User: The target is a HEPN domain-containing protein from Mycobacteriaceae. Its site is a largely hydrophobic helical face bordered by a strand.

Target sequence: TCRDGSKYHVALELYVAHLTEQQARVRFILLVIAMEALADKSPKHQVALDLLTRWKQELETEKVKYNDPSEEYYSLQALSNEIDFRGEDSIGNQIRKLFAGLPGTSDEERAELQRRAVRVYHKRSKLVHDGFLPPEELPGLEAEARELLETLFLAAIQQSKPADDRFRIEIEDPPGPRS

Starting minibinder: DEALGRELLAAIREFAAAQREARASGRDEIADRRLVVPFTGDERVLRAAIRAIRRQVRRFRRRLRR

Structure prediction before any mutation:
């Protein structure tokens, strides 16, 4: 939960940055990146990994039918290489999992949060790749992304034990000319 | 407990608003303050943090009016 304070510091910095950003699309992107910073890398479910393994075996069997070098061989090798890195879950699913594991929430609430997280990430991906989202959608997406991120922050605060001092606030006055 | 966490987030938003006001006024020396925020369930620490953040926001806003 709140075991890596550097992840939360990064996510908080992005949250603060979005509060001062003037462009709505940038505010939305910063919020999603903050959630991405909190997410853990994870493999796909074993069902998917097993399928990737079977596809890789079939590819290798097919590849030996062609000479090295040949266009057929290189194309199959390229596809085999693509399978090697597909074993890691998508970033969107990694973000979804942040909400699947929230303690102190009902199963229905966690499911709703997961659906919202997947939708928000899909829209961020669309904005980045297409360069566009309808302007009328941005305020709602920004608000939804902010609410999701704030939920993660609140959960981290609630999970911190009173005797756990690893995450303390230190507010200092700005240094003066002489200190 | 959850209410204190929400109050902390509100104080952080107030701080960010003060930074935005300072930057809009060309006062980057005020706007460049860093905020370090813990994630802790200790109510005494949370209340102290909220008070400290809000005290700084009041100081910022007073300085901006000059």

How do they meet?

Expert: The binder's first helix lies against target Tyr15, Leu19 and Leu154, while its strand and the following loop reach target Leu12, Ile157 and Phe167. Every structure and outcome here is computed, not measured.

User: Is p.Arg23Ser + p.Pro38Ala in the binder bad news for binding?

Expert: Yes, predicted binding suffers. Binder Arg23 only grazes target Thr20, while Pro38, in the strand, rests on target Arg168 and Ile169. Alanine may cover that surface less well, but this design cannot be placed reliably, and either substitution could be responsible.

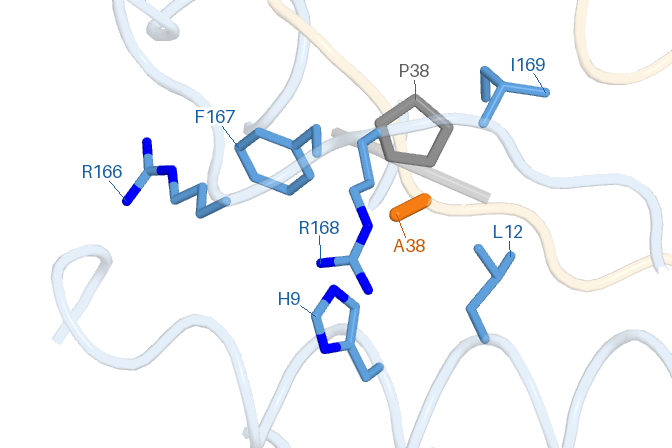
The p.Pro38Ala site, with the old side chain gray, the new one orange, and target residues including Arg168 and Ile169 blue. Dashes in these pictures mark polar contacts in a single prediction; some don't hold up in repeat predictions, and the text doesn't count them.

User: Would p.Arg13Asp + p.Gln56Leu be bad for binding?

Expert: Yes, it is predicted to bind less well. Binder Arg13 forms a salt bridge with target Glu150, and binder Gln56 hydrogen-bonds to target Asp173. No dependable pose emerges, but aspartate plausibly repels the glutamate, and a leucine side chain cannot hydrogen-bond.

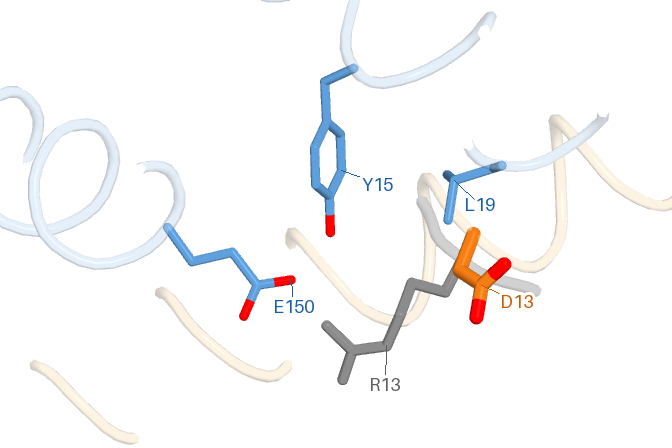
The p.Arg13Asp site with target Tyr15, Leu19 and Glu150.

User: If the binder carried p.Gly41Thr, would binding get stronger?

Expert: No, it is expected to weaken. The binder's loop residue Gly41 makes a backbone hydrogen bond with target Ile157. The threonine design's placement is uncertain, though this close approach may need glycine's small size or backbone freedom.

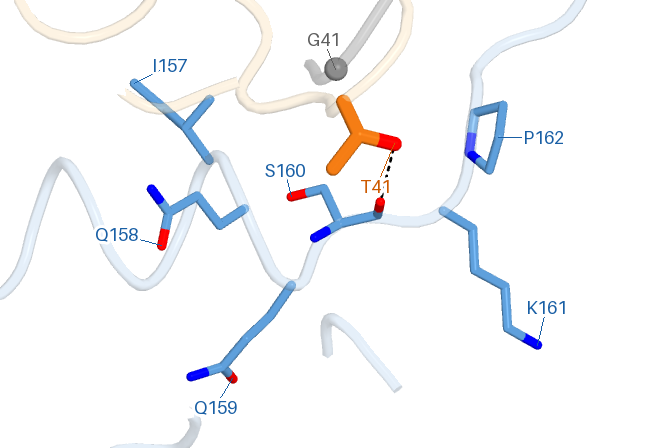
The p.Gly41Thr site with target Ile157 through Pro162.

User: How does p.Glu2Gln + p.Pro38Tyr stack up against the current lead?

Expert: Roughly level in predicted binding, so the starting design stays. Binder position 2 skims target Leu154 and Gln158 either way. Binder Tyr38 spreads over target His9 and Arg166 through Arg168, adding backbone bonds to Arg168 and Ile169. Why these extra contacts bring no gain is unclear.

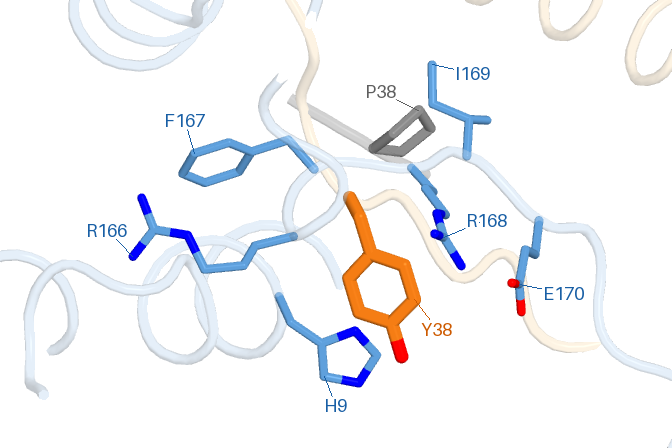
The p.Pro38Tyr site with target His9 and Arg166 through Glu170.

User: Is p.Asp1Ser + p.Arg13His bad news?

Expert: No, good news: predicted binding rises, and this becomes the current lead. Binder His13 keeps arginine's contact with target Leu19 and trades the Glu150 salt bridge for a hydrogen bond to target Tyr15. A compact polar ring may suit that spot. However, binder Ser1, which loses a faint contact with target Gln158, also removes a negative charge and could contribute.

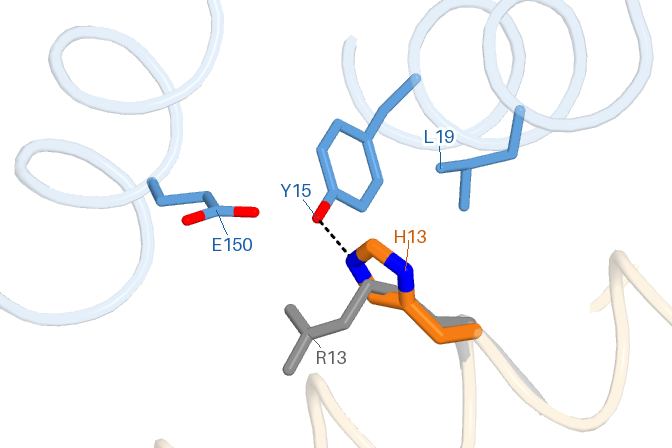
The p.Arg13His site with target Tyr15, Leu19 and Glu150.

User: Does p.Arg33Lys + p.Ala49Met harm binding?

Expert: No, the prediction is neither better nor worse, and neither substitution is kept. Binder loop residue 33 moves from target Glu172 and Pro174 to Ile171 and a salt bridge with Asp173. Met49, on the binder's second helix, reaches target Ile169. Lost packing elsewhere, on target Phe167 and Glu170, may offset these gains.

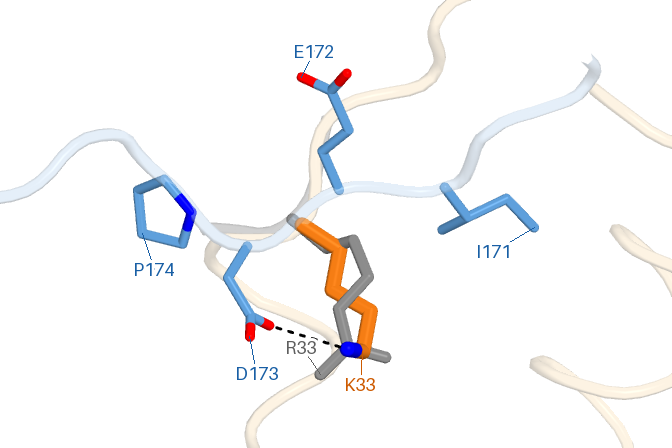
The p.Arg33Lys site with target Ile171 through Pro174.

User: With p.Gln19Leu + p.Phe39Leu, would binding get stronger?

Expert: Yes, it is predicted to get much stronger, and both carry forward. Binder Phe39 lies against target Phe153, Ile157, Phe167 and Ile169, whereas Leu39 settles among target Tyr8, Leu12, Ile157 and Phe167. Leucine may fit this hydrophobic pocket better than a rigid ring. Binder Leu19 only brushes target Thr20, though binder Arg23 gains a hydrogen bond to that threonine's backbone. The two substitutions' contributions cannot be separated.

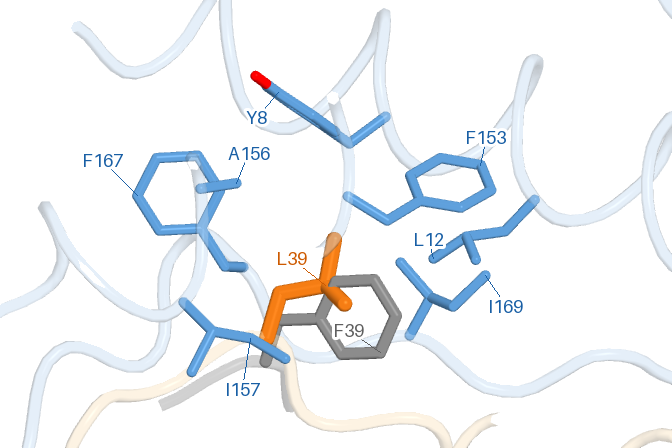
The p.Phe39Leu site with target Tyr8, Leu12, Phe153, Ile157 and Phe167.

User: How does p.Arg33Met + p.Leu39Ala compare with the current lead?

Expert: Far behind in predicted binding, with no trustworthy pose. Binder Arg33 has only glancing contacts with target Ile171 through Pro174, while binder Leu39 fills the pocket. Alanine probably leaves a cavity there, although methionine may share the blame.

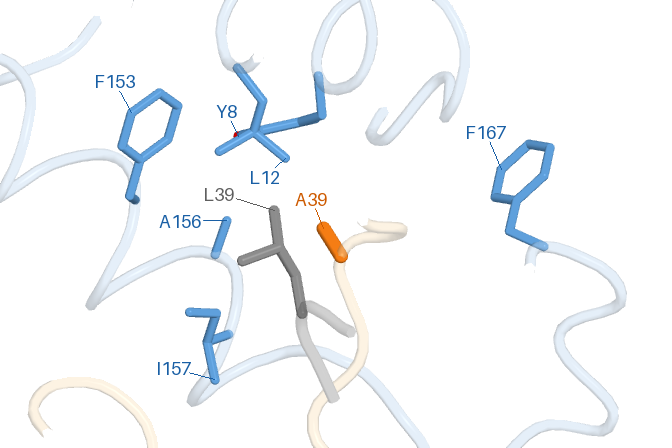
The p.Leu39Ala site with target Tyr8, Leu12, Ile157 and Phe167.

User: Is p.Val37Ile bad news for binding?

Expert: No, modelled binding improves, making this the current lead. Like valine, binder Ile37 touches target Leu12, but it also packs against Ile169, and its backbone bond moves from target Ile169 to Phe167. Binder Arg33 gains packing on target Ile171, and binder Leu39 a backbone bond to target Asp165. The extra carbon may fill space between the target's helix and strand, while retaining the beta branching that suits strands.

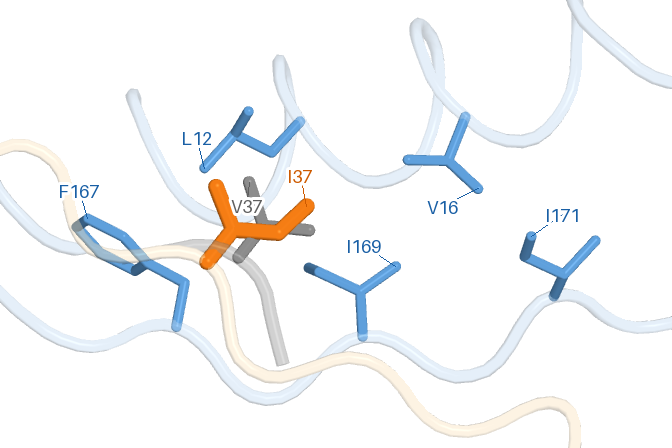
The p.Val37Ile site with target Leu12, Phe167 and Ile169.

User: Would p.Gly5Met + p.Ile37Leu hurt binding?

Expert: Yes, predicted binding falls sharply. Binder Gly5, in the first helix, sits close to target Leu154 and Ile157, where methionine might crowd the interface. Leucine at binder position 37 branches farther from the backbone and may fit target Leu12 and Ile169 less well. Without a reliable pose, both explanations are tentative.

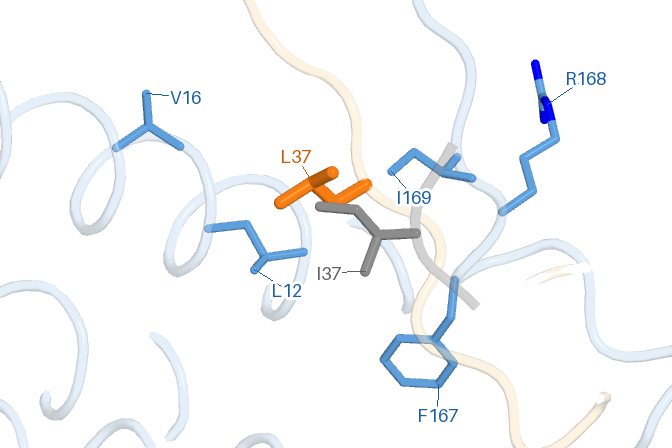
The p.Ile37Leu site with target Leu12, Phe167 and Ile169.

User: If the binder carried p.Arg33Leu + p.Thr40Leu, would it bind more tightly?

Expert: No, it is expected to bind far more weakly. Binder Arg33 holds target Ile171 through packing and a backbone bond, while binder Thr40 lightly touches target Ile157 and Lys161. These loop positions may prefer polar side chains, but the new arrangement is too uncertain to show a cause.

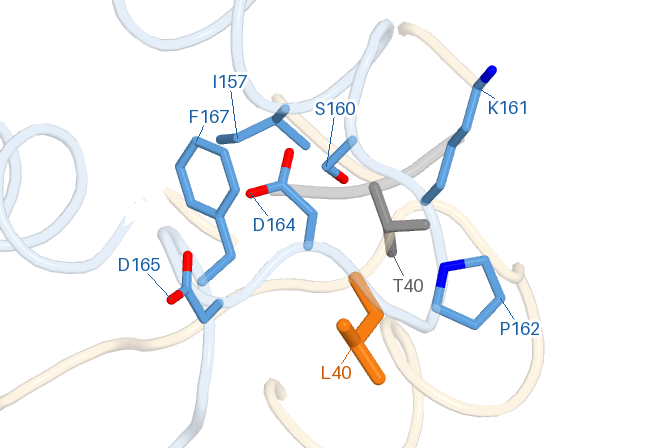
The p.Thr40Leu site with target Ile157, Lys161 and Asp165.

User: Where does p.Arg20Leu + p.Arg33Tyr stand against the current lead?

Expert: Behind it in computed binding. Binder Leu20 still meets target Thr20 but lacks arginine's hydrogen bond to the backbone of target Leu19. Binder Tyr33 only skirts target Ile171, and binder residues 33, 35 and 37 all lose their backbone bonds to the target. Looser helix anchoring and poorer strand pairing could both matter.

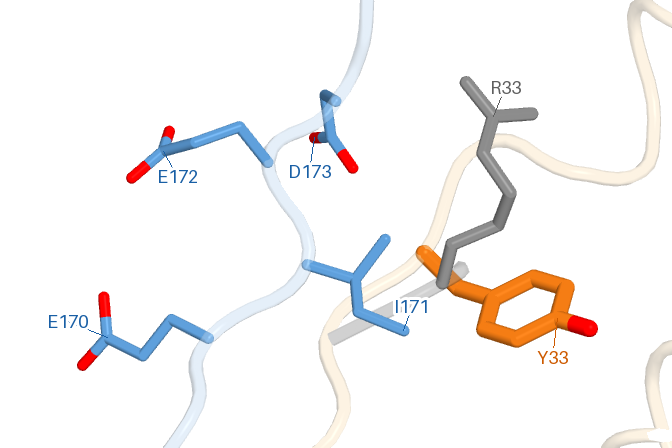
The p.Arg33Tyr site with target Glu170 through Asp173.

User: Is p.Phe15Met + p.Leu35Ile bad news?

Expert: Yes, predicted binding suffers greatly. Binder Phe15 leans on target Ile171, whereas Met15 finds no lasting contact. The pose shifts: binder residue 35 pairs its backbone with target Ile171 instead of Ile169, and binder Leu19 and Arg33 lose hold of that same Ile171. Disrupting this cluster may explain the drop, though neither substitution is tested alone.

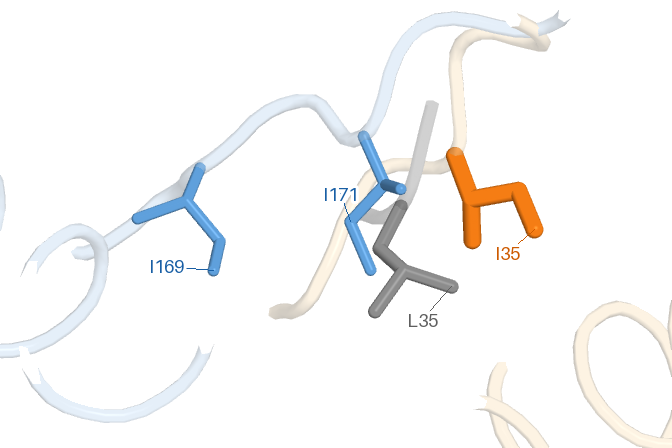
The p.Leu35Ile site with target Ile169 and Ile171.

User: Would p.Arg6Gln + p.Pro38Gly be bad for binding?

Expert: Yes, very bad, according to the prediction. Binder Gln6 scarcely reaches target Leu154, which the longer arginine lies against. Binder Gly38 gains a backbone bond to target Arg168, but the binder shifts, losing hydrogen bonds to target Glu150 and Ile171. Glycine may leave the strand too flexible, and the lost helix packing may add to the cost.

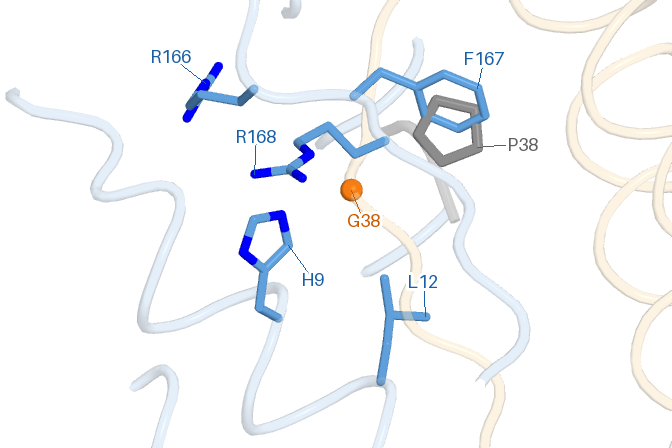
The p.Pro38Gly site with target His9 and Arg166 through Arg168, the old binder laid onto the new pose.

User: Would p.Leu35His strengthen binding?

Expert: No, modelled binding weakens greatly. Binder Leu35 pairs its backbone with target Ile169, while His35 keeps no stable contact. The binder moves, also losing backbone bonds to target Asp165 and Ile171. Since leucine's contact is through its backbone, its side chain may help indirectly by positioning the strand.

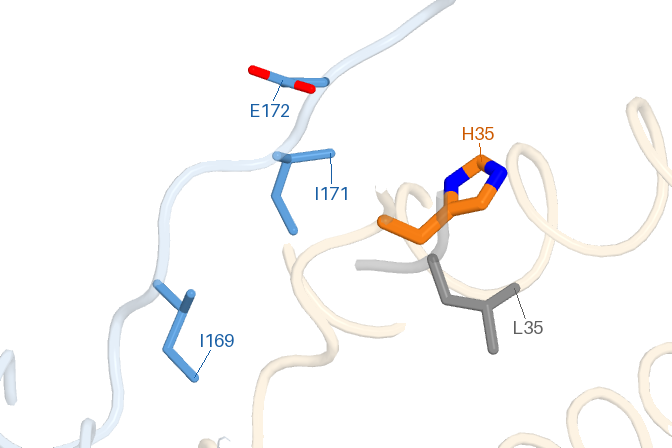
The p.Leu35His site with target Ile169, Ile171 and Glu172.

User: Which design is best overall?

Expert: The one carrying p.Asp1Ser + p.Arg13His + p.Gln19Leu + p.Val37Ile + p.Phe39Leu. It is predicted to bind far better than the start, with a confidently modelled interface.

Its sequence: SEALGRELLAAIHEFAAALREARASGRDEIADRRLVIPLTGDERVLRAAIRAIRRQVRRFRRRLRR

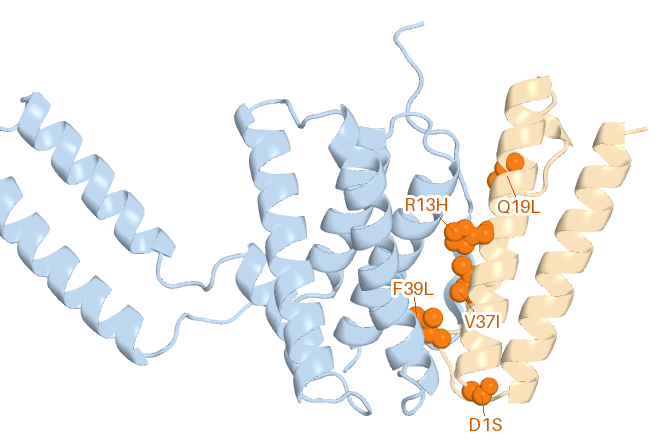
The whole final complex, with the target pale blue, the binder pale orange and the substituted side chains as orange spheres.

User: What does this target want from a binder?

Expert: The predictions favor backbone pairing along target Asp165 to Ile171, supported by closely fitting aliphatic side chains. On the binder, that means Leu35, Ile37 against target Leu12 and Ile169, and Leu39 in the pocket around target Tyr8, Ile157 and Phe167. Binder Gly41 allows a close approach to the target's helix. Among the gains, only Ile37 is isolated by a single substitution.

Along the binder's first helix, they favor Arg6 and Leu9 on target Leu154, hydrophobic Phe15 and Leu19 over target Ile171, and hydrogen bonds from His13 to target Tyr15 and Glu150, and from Arg20 and Arg23 to the backbone around target Thr20.

They disfavor histidine at binder position 35 and threonine at 41. Paired substitutions argue less directly against very small residues at 38 or 39, an acid at 13, swapping leucine and isoleucine at 35 or 37, and hydrophobic replacements for Arg33. Extra contacts alone do not ensure better predicted binding.